Researcher: How does a binder grip a site where exposed hydrophobic side chains sit among both aspartates and arginines? That is the problem this largely helical face of the bacterial ribonuclease VapC poses for a nanobody.

The target: MILIDTSAWVEFLRDTGSPACIRVDASLDGDIATCHPVRMEVLAGARSDRHLRRLRGLLARATTLDTLASDSEDAASLYRTCRQHGETVRKLIDCLIGAHAIRAGVPVLHADADFDVLARHTALTVDGR

The starting nanobody: QVQLVESGGGLVQAGGSLRLSCAASGFSSILLMMGWYRQAPGKQRELVAAIFYGGDTEYADFVEGRFTISRGNAKNTVYLQMNSLSVEDTAVYYCATSRRLTDDVTPDYWGQGTQVTVSS

Computed backbone of the complex, before any changes:
Amino acid sequence: MILIDTSAWVEFLRDTGSPACIRVDASLDGDIATCHPVRMEVLAGARSDRHLRRLRGLLARATTLDTLASDSEDAASLYRTCRQHGETVRKLIDCLIGAHAIRAGVPVLHADADFDVLARHTALTVDGR
Amino acid sequence: QVQLVESGGGLVQAGGSLRLSCAASGFSSILLMMGWYRQAPGKQRELVAAIFYGGDTEYADFVEGRFTISRGNAKNTVYLQMNSLSVEDTAVYYCATSRRLTDDVTPDYWGQGTQVTVSS
């Protein structure tokens, strides 16, 4: 099972032909996960009620990882761990997504350097490596 | 070598029914939209119905509940059940697909079309 980050969904939805776009396409037949922070970011990008319904239908294909209270504290720890190694995750929400992935034991499929930073300094793993 | 193969067209009396089928082959990618368009002589091609990955559907206003689009069990297969047909439904019906989920979906690929003729 893989957790697909918002950045990879955006590559796929825009049909960019990037490595992340290709990996999302190949993964839709398999075991994919989402979490509430990713759902929030994807659905916030909807341009109309019709577009929103279509995005909901796409995300319904994924298993939703529930958010626990511990995820917020774990996300803060992930951020601080990276800072202690001299690197800054630009978006705290990526730390929260990373906390979900670590707790579930699943790799993250992404197109955002924040997850490369997280993978260098934490237990987070990335898909396609 | 992408192909869209339509079937199920033909001649039918007014008030009758037809079921159109479209199978897409040669695609390695997921098709996020499959749909039916039609063109009558002297008119522009127009959307009839579309179905999106995840099950959302869209129908043209002129359908008025008479047609139903659905996905088949086979990957990249779509059907159009057409009931209560009238002479105004006479047209060439085209299967079309897109790899995108946007409001203004323009099909990326088109079938060759299947003739539907409704006689009075």

Modeller: The structures here are model-generated, and the binding effects are predicted from them, not measured. Numbering is sequential along each chain, with no antibody scheme. Mutations are always in the binder.

Researcher: The first round is M33Q/T102L/D103E. M33 in CDR1 has no steady contact; in CDR3, T102's backbone hydrogen-bonds to target R54, and D103 bonds to target S48. Does this hurt binding?

Modeller: Yes, it hurts predicted binding. Q33 stays unengaged, L102 keeps the backbone bond, and E103 switches to target R47. Binder I30 loses its bond to target D25, and binder D56 its salt bridge to target R54, which may outweigh the new pairing.

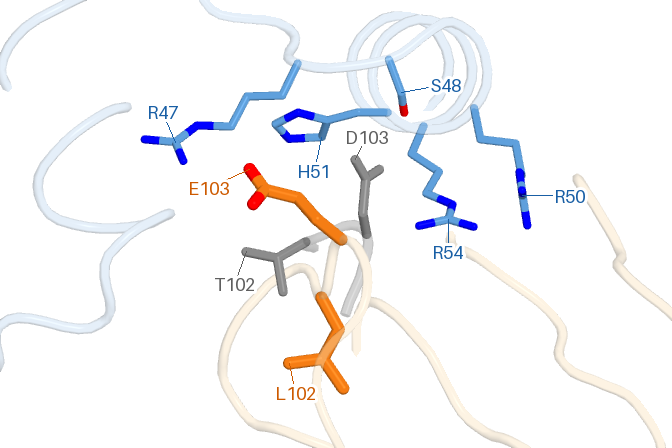
D103E and T102L, old side chains gray and new ones orange, with target R47, S48 and R54 in blue. Each close-up shows one of several predicted models, with close polar atoms joined by dashes; the description keeps to bonds found in a majority of the models.

Researcher: I30 bonds through its backbone to target D25 and rests against L28. In CDR2, G54 grazes target G57, and D56 pairs with target R53 and R54. Will VapC be bound less tightly after I30L/G54K/D56M?

Modeller: Yes, far less tightly, as modelled. L30 loses target L28, M56 replaces salt bridges with packing, and K54 lies against target R61. Repulsion between those positive charges may contribute, but no mutation is isolated.

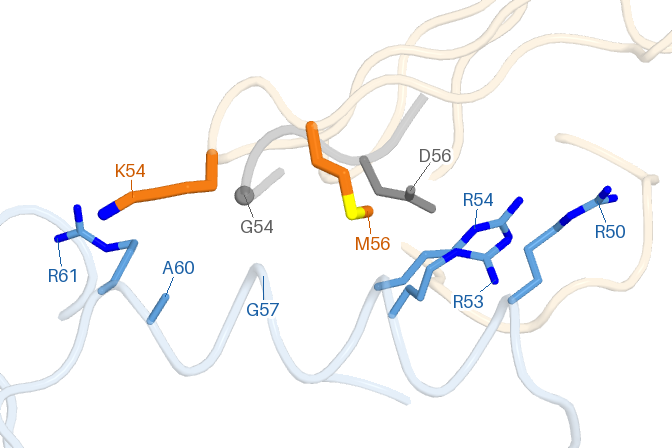
D56M and G54K with target R53, R54, G57 and R61.

Researcher: S29 in CDR1 hydrogen-bonds to target D25. Should I expect S29R to leave binding intact, or change it?

Modeller: Expect a change for the better. R29 lies along target D25 and forms a salt bridge with D15, so its length and charge probably suit this acidic patch. This becomes the baseline.

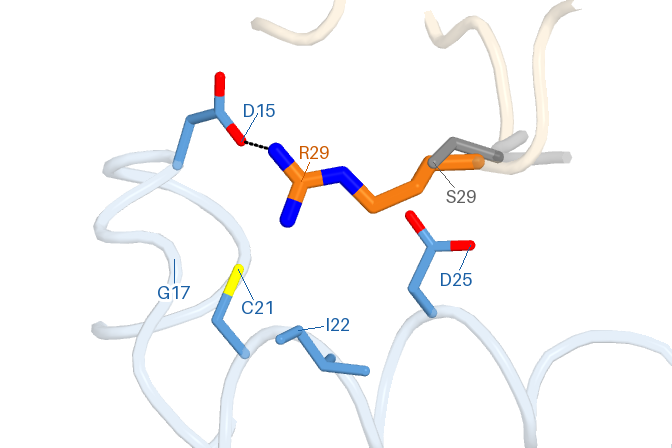
S29R with target D15, I22 and D25.

Researcher: D56 pairs with target R53 and R54, and its CDR2 neighbour E58 with R54. Does D56I/E58M hurt binding?

Modeller: Yes, the prediction is weaker. Both replacements only brush the target. Removing both acids probably leaves its arginines short of countercharge.

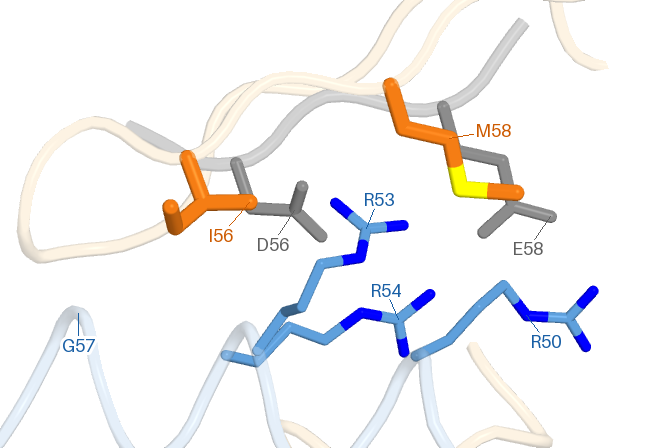
D56I and E58M with target R50, R53 and R54.

Researcher: S28 in CDR1 only skims target D25. Will VapC be held less tightly after S28T?

Modeller: No, about equally tightly in the model. Threonine is just as peripheral, and the baseline stays.

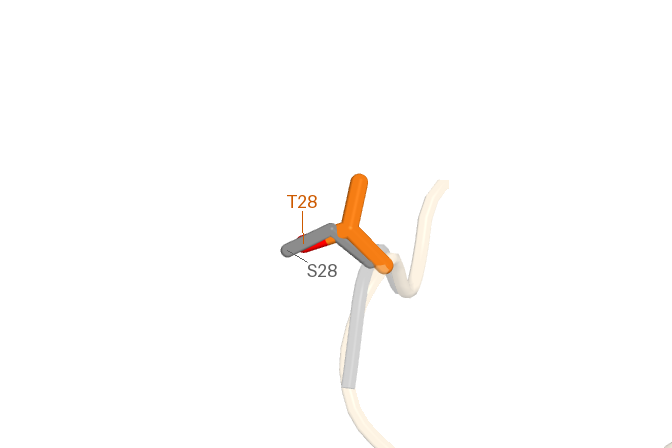
S28T, with no target residue near enough to draw.

Researcher: I30 contacts target D25 and L28, F52 in CDR2 leans on target R54, and L101 in CDR3 meets target R54 and L58. Should I expect I30Q/F52I/L101V to leave binding intact?

Modeller: No, expect it to worsen. Q30 adds a hydrogen bond to target D29, and I52 still meets R54. V101 gains a backbone bond to that arginine but loses target L58, while binder D56 loses its salt bridges. Those losses plausibly dominate.

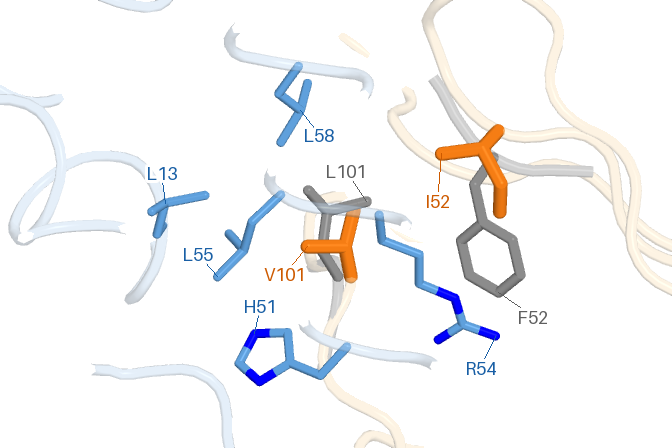
L101V and F52I with target L13, R54 and L58.

Researcher: I30 sits against target D25 and L28. In CDR3, R100 grazes target L13 and D15, and V105 target R54. Does I30Y/R100F/V105T hurt binding?

Modeller: No, predicted binding is essentially unchanged. Y30 hydrogen-bonds to target D29, F100 takes over packing against target D15 from binder R99, and T105 has no steady partner. The changes seem to balance, and none is kept.

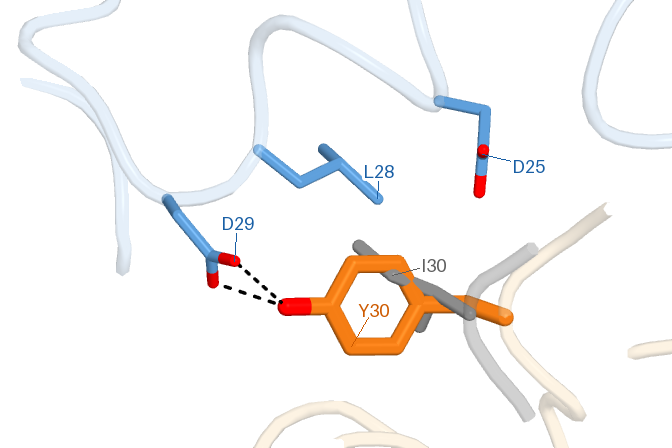
I30Y with target D25, L28 and D29.

Researcher: I30's backbone bonds to target D25, and D103 bonds to target S48. Will VapC be bound less tightly after I30P/D103G?

Modeller: Yes, far less tightly, by prediction. Both bonds disappear, although G103 gains a backbone bond to target R54. Proline lacks an amide hydrogen, which probably explains the loss at D25; glycine may also loosen CDR3.

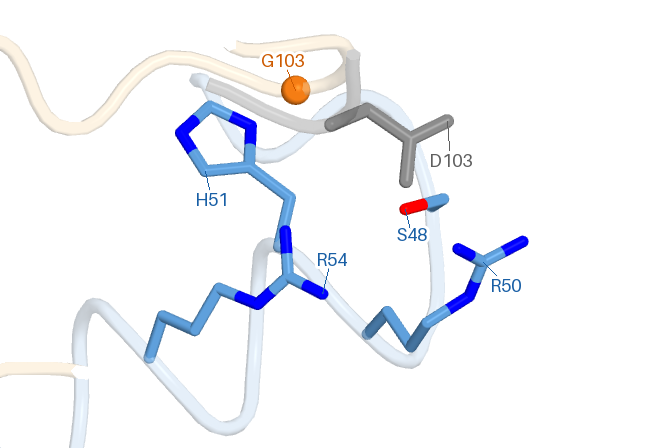
D103G with target S48, H51 and R54.

Researcher: S28 skims target D25, L31 in CDR1 has no steady contact, and T102's backbone bonds to target R54. Should S28T/L31I/T102D leave binding intact, or change it?

Modeller: Change it for the better, the model predicts, so all three enter the baseline. T28 and I31 gain no contacts; D102 keeps the bond and meets target H51. Binder R100 now engages target L13 and R14, though binder D56 releases R54. S28T alone was neutral, suggesting the others matter.

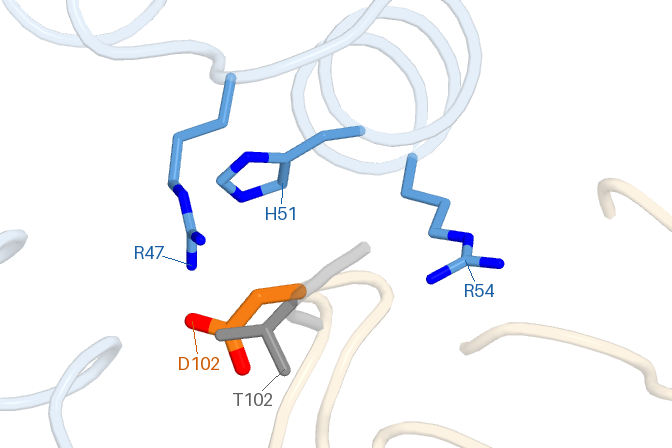
T102D with target R47, H51 and R54.

Researcher: E58 now pairs with target R53 and R54, and R99 in CDR3 with target D15. R100 bonds to target L13's backbone and lies against R14. Does E58Q/R99N/R100V hurt binding?

Modeller: Yes, the predicted loss is large. Q58 and N99 trade salt bridges for hydrogen bonds, and V100 hardly reaches the target. Binder D56 regains target R54, but apparently cannot make up for these losses.

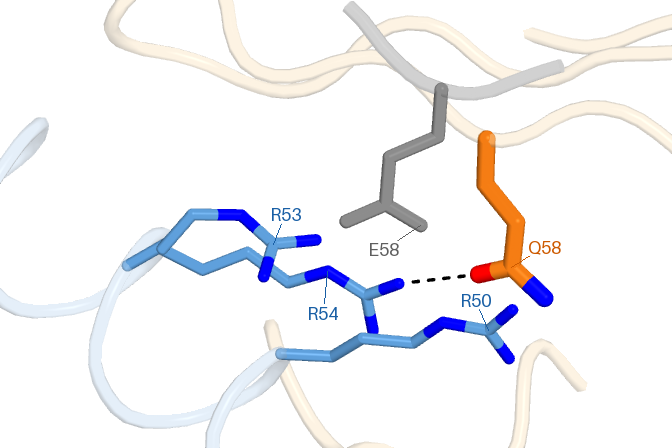
E58Q with target R50, R53 and R54.

Researcher: L32 in CDR1 rests on target F12, D56 now just brushes target R53 and G57, and neighbouring binder T57 has no steady contact. Will VapC be held less tightly after L32I/D56F/T57R?

Modeller: Yes, less tightly in the model. I32 retains target F12, F56 lies against target R53 and R54, and R57 finds no partner. The contacts don't explain the decline.

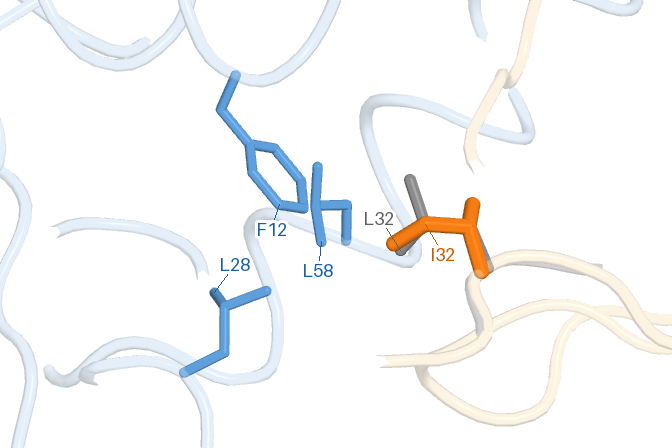
L32I with target F12, L28 and L58.

Researcher: L101 touches target R54 and L58, with a backbone bond to R54. Should I expect L101I to leave binding intact?

Modeller: Yes, expect it roughly intact. I101 keeps its hold on R54 and exchanges target L58 for L13 and L55, probably comparable hydrophobic packing. Leucine stays.

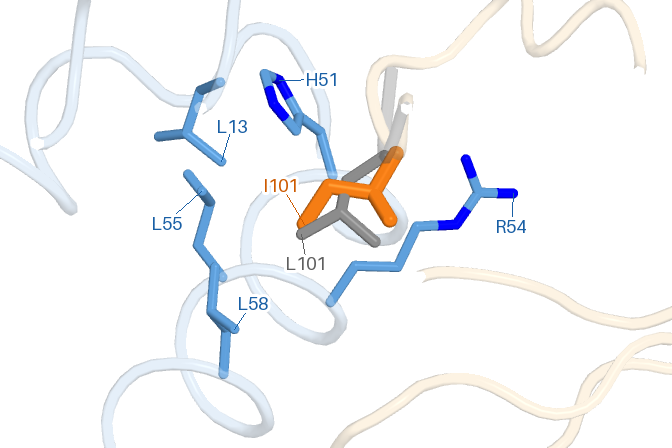
L101I with target L13, R54, L55 and L58.

Researcher: I30 still nestles against target D25 and L28. Does I30N hurt binding?

Modeller: No, computed binding hardly moves. N30 keeps the backbone bond and L28 contact, adding hydrogen bonds to D25 that may only repay the cost of shedding water. Isoleucine stays.

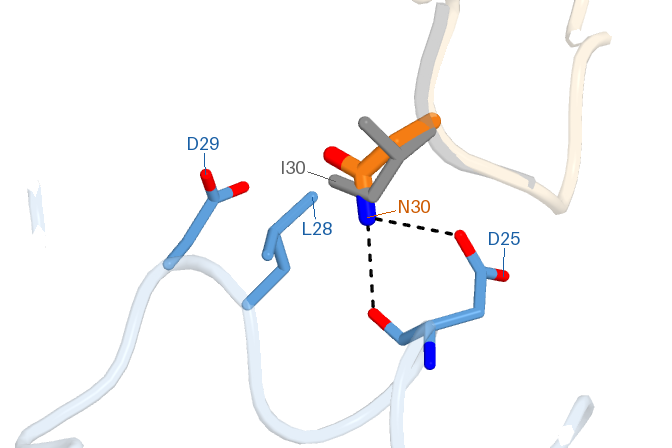
I30N with target D25, L28 and D29.

Researcher: Y53 in CDR2 lies against target L28, L58 and R61, hydrogen-bonding to D29 and L28's backbone. R99 pairs with target D15, and D103 engages target S48 and R54. Will VapC be bound less tightly after Y53R/R99E/D103T?

Modeller: Yes, far less tightly by prediction, and the binder cannot be placed reliably enough to read contacts. Losing the ring and setting like charges together are plausible causes.

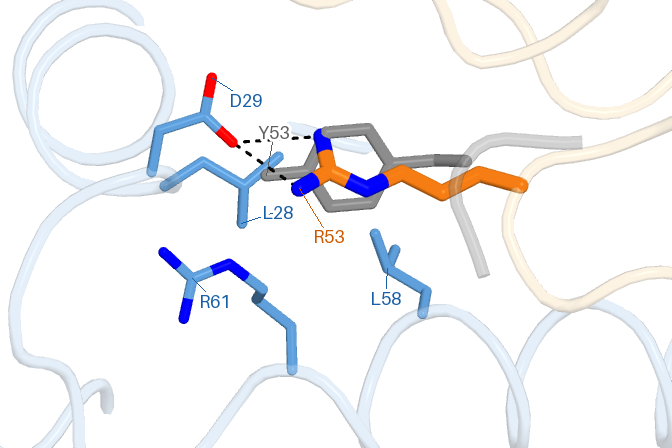
Y53R with target L28, D29, L58 and R61.

Researcher: D56 grazes target R53 and G57, while D102 touches target H51 and bonds through its backbone to R54. Should I expect D56V/D102V to leave binding intact, or change it?

Modeller: Expect a change for the better; both join the baseline. The valines keep those contacts, and binder L101 gains target L13. Neither aspartate had a salt bridge here, so shedding unpaired charge may help.

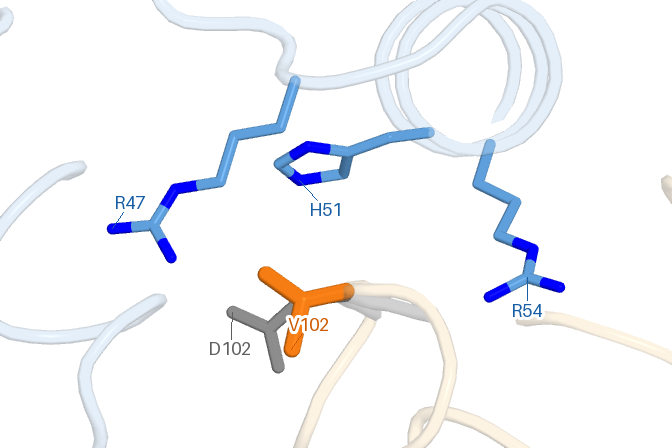
D102V with target R47, H51 and R54.

Researcher: V102 contacts target H51 and R54; T106 in CDR3 has no steady partner. Does V102D/T106N hurt binding?

Modeller: No, predicted binding is about the same, so the baseline stands. D102 keeps those contacts and N106 stays unengaged, though binder D103 loses its bridge to R54. This hints that D56V mattered more in the previous round, without isolating it.

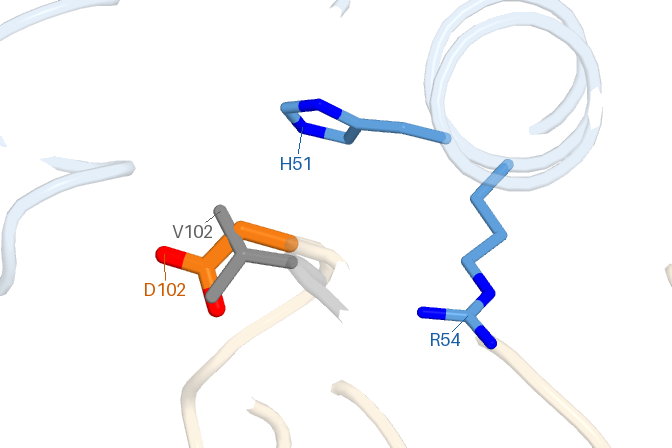
V102D with target H51 and R54.

Researcher: Which design comes out best?

Modeller: The one carrying S28T/S29R/L31I/D56V/T102V. It is predicted to bind far better than the start, with a confidently modelled interface.

Its sequence: QVQLVESGGGLVQAGGSLRLSCAASGFTRIILMMGWYRQAPGKQRELVAAIFYGGVTEYADFVEGRFTISRGNAKNTVYLQMNSLSVEDTAVYYCATSRRLVDDVTPDYWGQGTQVTVSS

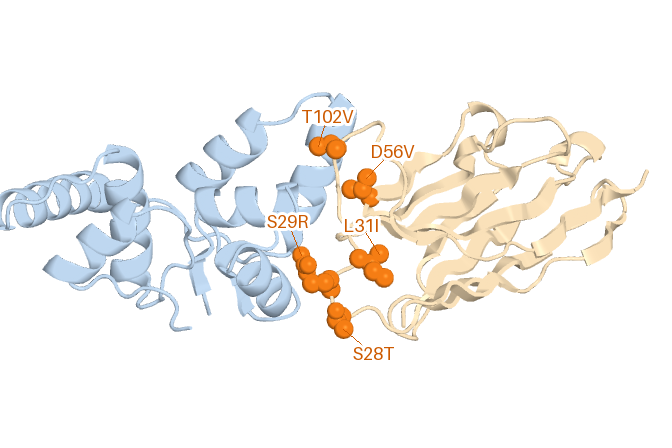
The final complex, target pale blue and binder pale orange, with side chains that differ from the start as orange spheres.

Researcher: What does VapC want from a binder?

Modeller: The predictions favor matched charges around hydrophobic packing. Binder R29, the only improvement isolated by itself, pairs with target D15 and D25, supported by binder R99 at D15. Binder E58 and D103 supply acids for the target's arginine patch around R54. Binder L32, F52, Y53 and L101 provide aliphatic and aromatic surface against target F12, L13, L28, L58 and R54, with isoleucine tolerated at 101.

Binder positions 30 and 102 accept varied side chains while keeping their backbone bonds, and 56 can be valine with E58 present. The predictions argue against proline at 30, removing both CDR2 acids, placing positive charge beside target R61, and neutralizing or reversing paired charges, though each warning comes from combined mutations.